Researcher: A tryptophan sits in a loop at this site, with several acidic residues around it. The target is a DUF5655 domain-containing protein from Bacteroidota, possibly a single domain of it, and the binder is an 83-residue minibinder.

Target sequence: MEFFRIIDKQVSQKIIQDKVNPQTLDKFTESMFFLENKNSNFSGATLWGEFLISYNKINGGVRFTLLDCPNALSWTITTGFPPERSKIILHCTINRTQKPQEFIDEIVAFLDEWETGLNSQF

Starting binder: MLRVKVKKPFSLKELSELMEEEYEKSGYSGPSIILEVTNEDGNEQEVELELDPNYDPEDSPGGSFHQRLTLESRRKLLKLLKQ

A model of the two together, with the target as the first chain:
Amino acid sequence: MEFFRIIDKQVSQKIIQDKVNPQTLDKFTESMFFLENKNSNFSGATLWGEFLISYNKINGGVRFTLLDCPNALSWTITTGFPPERSKIILHCTINRTQKPQEFIDEIVAFLDEWETGLNSQF
Amino acid sequence: MLRVKVKKPFSLKELSELMEEEYEKSGYSGPSIILEVTNEDGNEQEVELELDPNYDPEDSPGGSFHQRLTLESRRKLLKLLKQ
């Protein structure tokens, strides 16, 4: 499953990479927060449990992935890509084609938090 | 209702394991769990949690007990842990 949000803000990928990182997670969402660095990754407390989380600077912005997650939850914050190349795209994926509506609602609420945080911080 | 006493500091994992242990021992607990929390400064608080009647263990990563809680109760736990 894929979920998208378009945020009407014009910022560079470098600004996204500077402001969106493991230590600033709690400025964007109440659904998780940073606990500690773990080698090249970090651990976080989330609504879905404690996870080792990867953070990567990528072309256009950043990517987070919950490691060892059965649903392979991953999300990116990027700019420079279609359909709105001048705006921020929030993209989230899980590796399931079907989930209960209650779970989908949790993902939607998580993305609503990120959308609000991206609008507030940029 | 099941009452679980806990003192800060604790992790989400430690709290989840404690709640599961106490829940299984109780045998007769309903859907409500009361956390009796002693904060690091010695002040006490109570946090009421509800089990989700629609919980599906096939949807939970690793079967952690806190996943049995409603969304609102899991949000309360994160706020408690962040304090």

Modeller: That tryptophan is the target's Trp48. The binder meets the site with its first helix, a long loop and its second helix, and this design is our initial baseline. All structures and outcomes here are computed, with no experimental test behind them.

Researcher: Could Q67M+K82E boost the binder's avidity for the target?

Modeller: No, predicted binding stays about level, so we keep the baseline. In the binder's loop, Met67 trades a hydrogen bond to the backbone of target Trp48 for packing against that residue. In the second helix, Glu82 still rests on target Phe33, but faces Asp26 with a like charge where lysine formed a salt bridge. That bridge may be dispensable, or the mutations may offset each other.

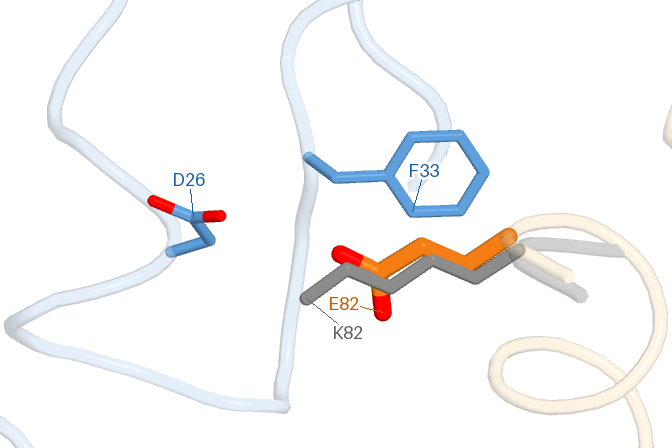
K82E beside target Asp26 and Phe33, with the old side chain gray, the new one orange and target residues blue. Here and below, any dashes link polar atoms that lie close in one sampled model; the discussion ignores those that don't recur across predictions.

Researcher: Does S11R+Q67L+L78F bind less or more avidly than the baseline?

Modeller: Less avidly, by prediction, and no reliable pose emerges. Binder Ser11 only grazes the target, but Leu67 cannot make glutamine's hydrogen bond. Leu78, in the second helix, lies against target Ser31, Ala45, Thr46 and Leu47, where phenylalanine may be too bulky.

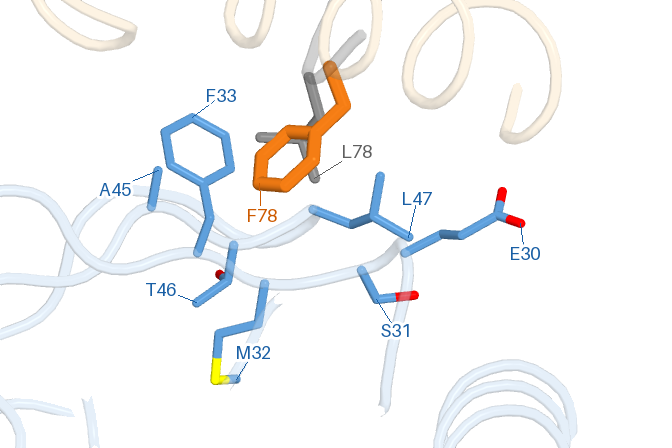
L78F among target Ser31, Phe33, Ala45, Thr46 and Leu47.

Researcher: Could K13N+R74F weaken the interaction?

Modeller: Yes, it likely weakens it greatly, leaving no trustworthy pose. Lys13, in the binder's first helix, hardly reaches target Glu50. Arg74, in the second, hydrogen-bonds to the backbone of target Leu47 and pairs with Glu106. Phenylalanine can do neither, making it the likelier cause.

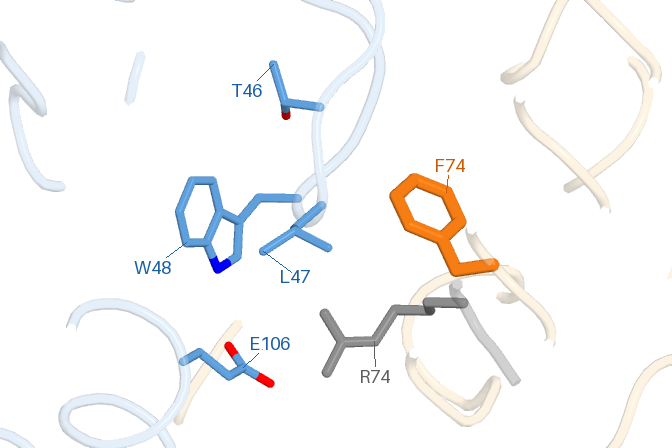
R74F near target Leu47, Trp48 and Glu106.

Researcher: Could Q67D+K79H+K82W boost binding?

Modeller: No, predicted binding drops sharply, and the binder cannot be placed with confidence. Asp67 cannot donate a side-chain hydrogen bond and brings negative charge to an acidic site. Trp82 gives up the bridge to target Asp26, while binder Lys79 merely brushes Glu30. Their effects cannot be separated.

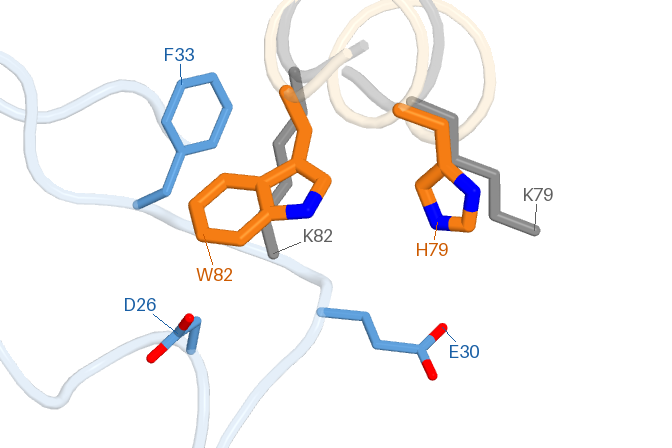
K82W and K79H with target Asp26, Glu30 and Phe33.

Researcher: Is S11N+Q67D+L78F a less or more avid binder?

Modeller: Much less avid in the predictions, again without a dependable pose. Binder Asp67 and Phe78 each recur from an unfavorable candidate, so misplaced charge and crowding are both plausible, though neither is isolated.

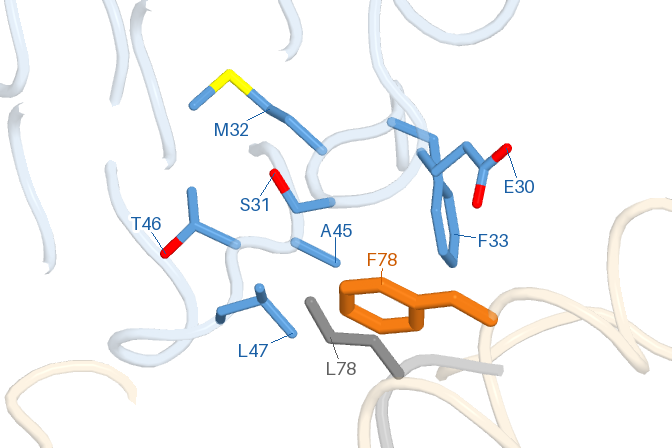
L78F against target Ser31 and the stretch from Ala45 to Leu47.

Researcher: Could P61I+L71R weaken the interaction?

Modeller: Unlikely; it should strengthen it greatly, and this becomes the baseline. In the binder's loop, Pro61 rests only on target Pro70. Ile61 instead packs against Trp48, Phe103, Glu106 and Ile107, and its backbone hydrogen-bonds to target Asn71. In the second helix, Arg71 replaces leucine's packing on target Leu47 and Glu106 with salt bridges to Glu106 and Glu113. Binder Gln67 loses its hydrogen bond, but filling a hydrophobic patch and matching nearby charges probably outweigh that. The mutations share the credit.

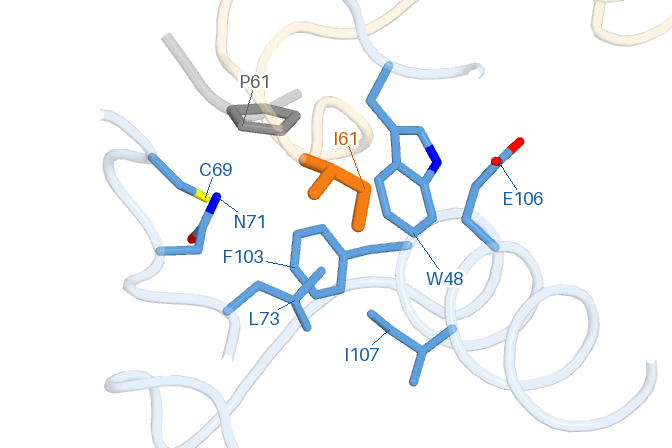
P61I with target Trp48, Asn71, Phe103, Glu106 and Ile107, the old binder overlaid on the new pose.

Researcher: Could I61T+R71W+L78A boost avidity?

Modeller: No, it likely reduces binding severely, and no convincing pose remains. Binder Thr61 is smaller and more polar, Trp71 cannot form salt bridges, and Ala78 offers little to target Phe33 and Leu47. Any of these could matter.

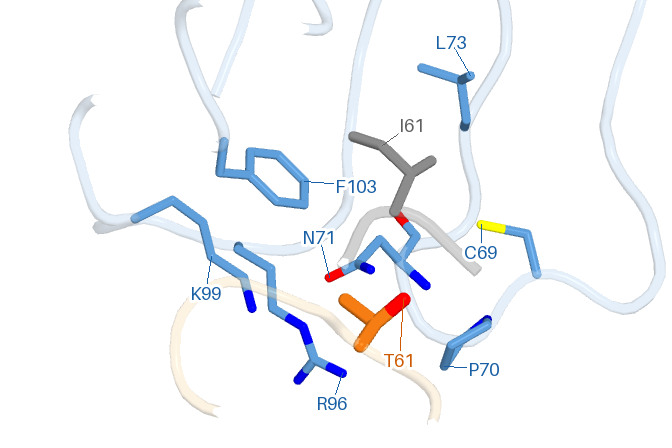
I61T near target Pro70, Asn71 and Phe103, the variant overlaid on the earlier pose.

Researcher: Does Q67N+L78I bind less or more avidly?

Modeller: Far less avidly, as modelled. Binder Asn67 gains a hydrogen bond to the backbone of target Trp48, and Ile78 keeps most of leucine's partners, losing Ser31. Elsewhere, though, binder Ile61 loses its contacts with target Asn71 and Glu106. Small changes in shape may unsettle the loop's fit.

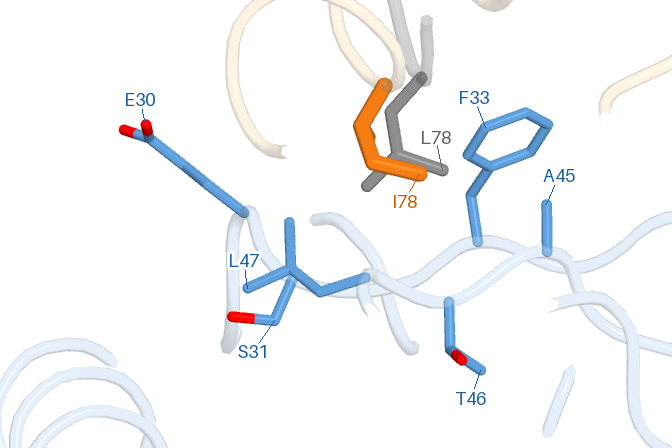
L78I with target Ser31, Phe33, Ala45, Thr46 and Leu47.

Researcher: Could L12N+R75N weaken the interaction?

Modeller: Yes, the predicted weakening is large. Asn12, in the binder's first helix, still touches target Ala45, Gly49 and Glu50, but with a polar group. In the second helix, Asn75 gives up arginine's salt bridges to target Glu30 and Glu113 and its packing on Leu47. Binder His66 also leaves Trp48 and Gly49. Lost charge pairing probably contributes.

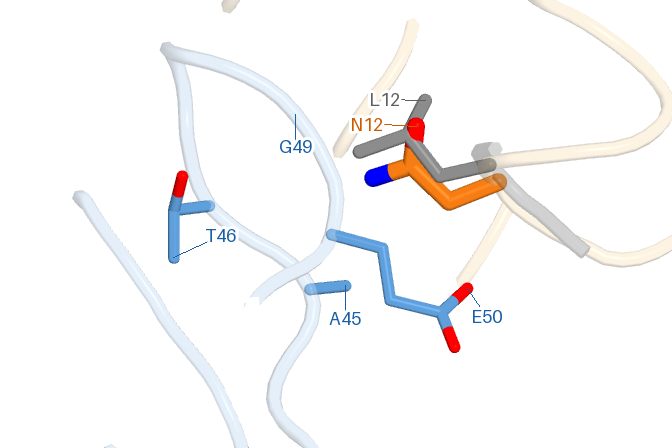
L12N beside target Ala45, Gly49 and Glu50.

Researcher: Could D59V+R74L+R75K boost binding?

Modeller: No, computed binding falls steeply, with no credible pose. Val59 removes a like charge near target Glu102, and Lys75 stays positive. Leu74, however, cannot reproduce arginine's bonds to target Leu47 and Glu106. As with phenylalanine there, I suspect the missing arginine, without proof.

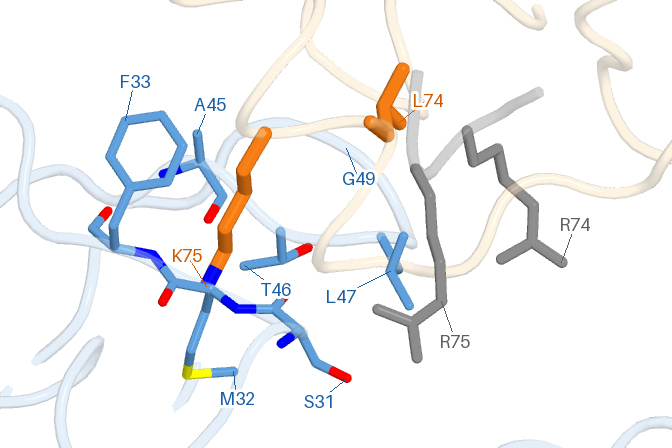
R75K and R74L near target Ser31, Thr46 and Leu47, the variant overlaid on the earlier pose.

Researcher: Does D56E+D59N bind less or more avidly?

Modeller: More avidly, by prediction, so both loop mutations join the baseline. Binder Asp59 sits against target Glu102, acid beside acid. Asn59 keeps that packing and replaces the repulsion with a hydrogen bond. This is the likelier explanation, since position 56 makes no lasting target contact either way.

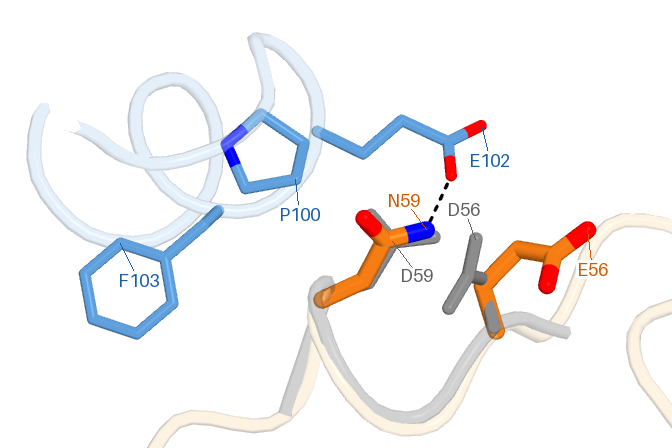
D59N and D56E with target Pro100, Glu102 and Phe103.

Researcher: Could E58K+Q67K weaken the interaction?

Modeller: Yes, it likely weakens it considerably. Binder Lys58 keeps the backbone hydrogen bond to target Lys99 but loses packing on Pro100, and Lys67 leaves Trp48. Binder Ser60 and Ser64, in the same loop, lose hydrogen bonds too. Positive charge apparently needs a well-placed partner, even on an acidic site.

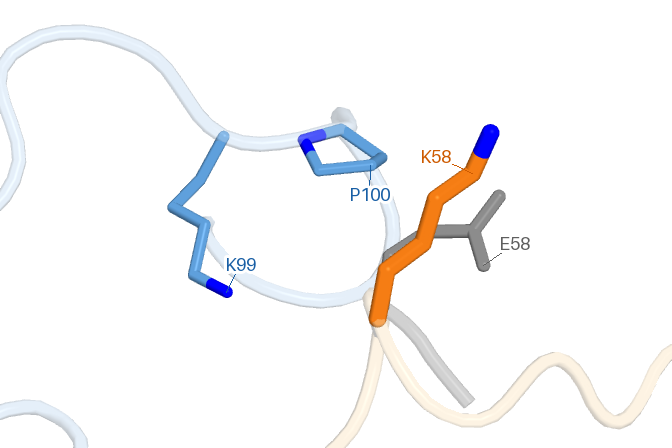
E58K beside target Lys99 and Pro100.

Researcher: Could I61R+R71I boost avidity?

Modeller: No, it is predicted to cut binding sharply. Binder Arg61 makes no lasting contact, abandoning the patch around target Trp48 and Phe103. Ile71 packs on target Leu47 and Glu106 but forms no salt bridges. Swapping the side chains seems to mismatch both surfaces.

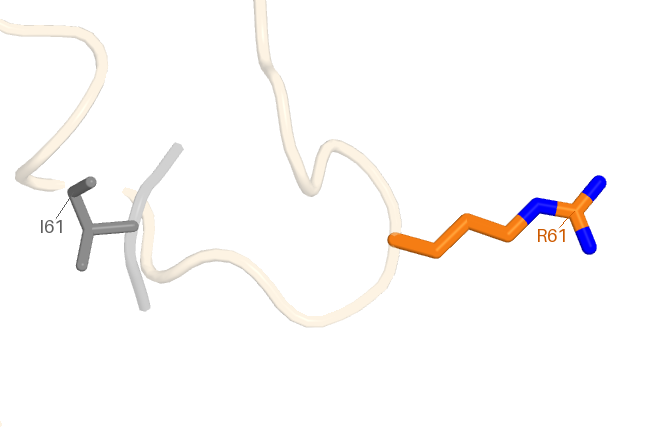
I61R, with the old binder overlaid on the new pose and no target residue near enough to draw.

Researcher: Does V6I+H66I+L77V bind less or more avidly?

Modeller: More avidly in the predictions, and it becomes the baseline. In the binder's loop, His66 touches target Leu47, Trp48 and Gly49, whereas Ile66 touches only Trp48. Ile6 in a strand and Val77 in the second helix make no lasting target contact. Binder Arg71 gains a hydrogen bond to target Ser31, but Ser60 and Ser64 lose theirs. The contacts do not clearly explain this gain.

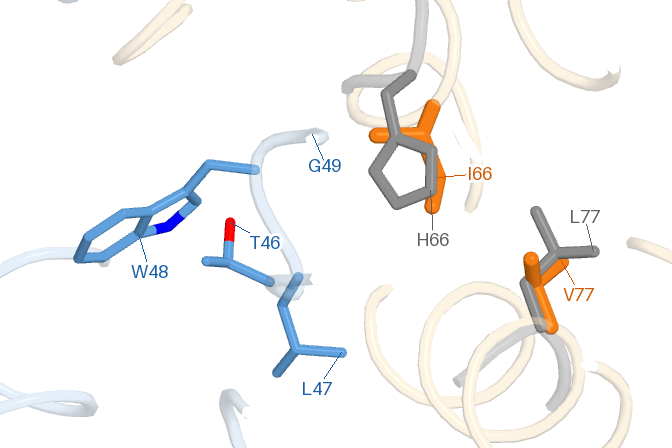
H66I and L77V with target Leu47, Trp48 and Gly49.

Researcher: Could I66P+K82R weaken the interaction?

Modeller: Yes, a large loss is expected. Binder Arg82 preserves the bridge to target Asp26 and the packing on Phe33. Pro66, however, leaves Trp48, and binder Lys13 loses its hold on Glu50. Proline's constrained backbone may reshape the loop.

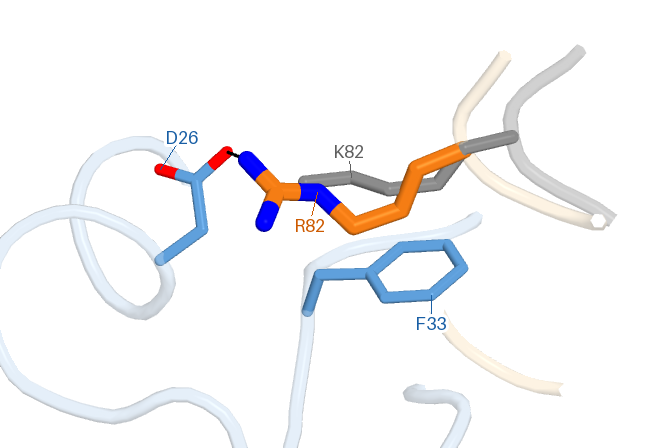
K82R with target Asp26 and Phe33.

Researcher: Could E58T+G62Y+K82M boost binding?

Modeller: No, it likely reduces binding greatly. Binder Tyr62 packs on target Phe51 and Pro70, which glycine scarcely reaches. But Thr58 loses target Lys99 and Pro100, Met82 loses the bridge to Asp26, and binder Ile61 slips off Ile107. The added bulk may displace the loop.

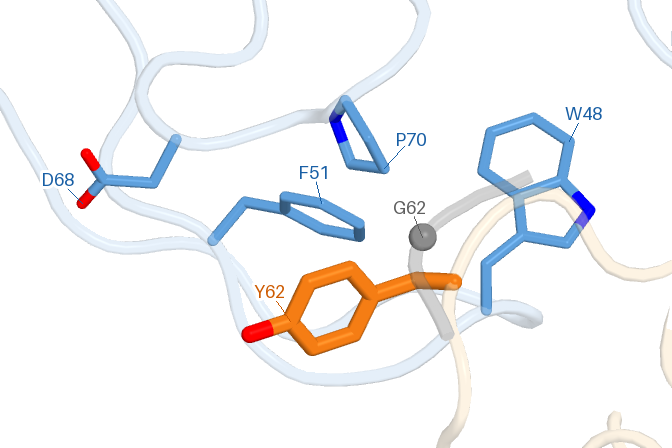
G62Y among target Trp48, Phe51, Asp68 and Pro70.

Researcher: Which design comes out best overall?

Modeller: The one carrying V6I+D56E+D59N+P61I+H66I+L71R+L77V. It is predicted to bind far better than the start, with a confidently modelled interface.

Final binder: MLRVKIKKPFSLKELSELMEEEYEKSGYSGPSIILEVTNEDGNEQEVELELDPNYEPENSIGGSFIQRLTRESRRKVLKLLKQ

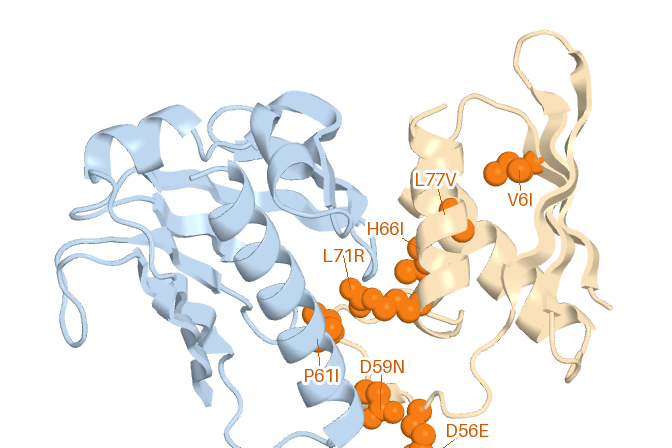
The final complex, with the target pale blue, the binder pale orange and side chains that differ from the start as orange spheres.

Researcher: What does this target want from a binder?

Modeller: The predictions favor hydrophobic packing flanked by well-placed positive charge, though mutations come in groups, so individual roles are inferred. In the binder's loop, they favor Ile61 against target Trp48, Phe103 and Ile107, with Ile66 and Gln67 also on Trp48. Neutral Asn59 suits target Glu102, and binder Glu58 holds Lys99 and Pro100.

In the second helix, they favor arginines at 71, 74 and 75, facing target Glu106 and Glu113, and Leu78 against target Phe33 and Ala45 through Leu47. Binder Lys82 pairs with target Asp26, though that bridge looks less essential. In the first helix, Leu12 and Lys13 hold the region around target Glu50.

The predictions disfavor losing those arginines, putting polar side chains at binder positions 12 or 61, and changing the size or branching of Leu78. Candidates with a charge at 67, proline at 66 or tyrosine at 62 also fare poorly, so a new contact seems worthwhile only if the loop keeps its fit.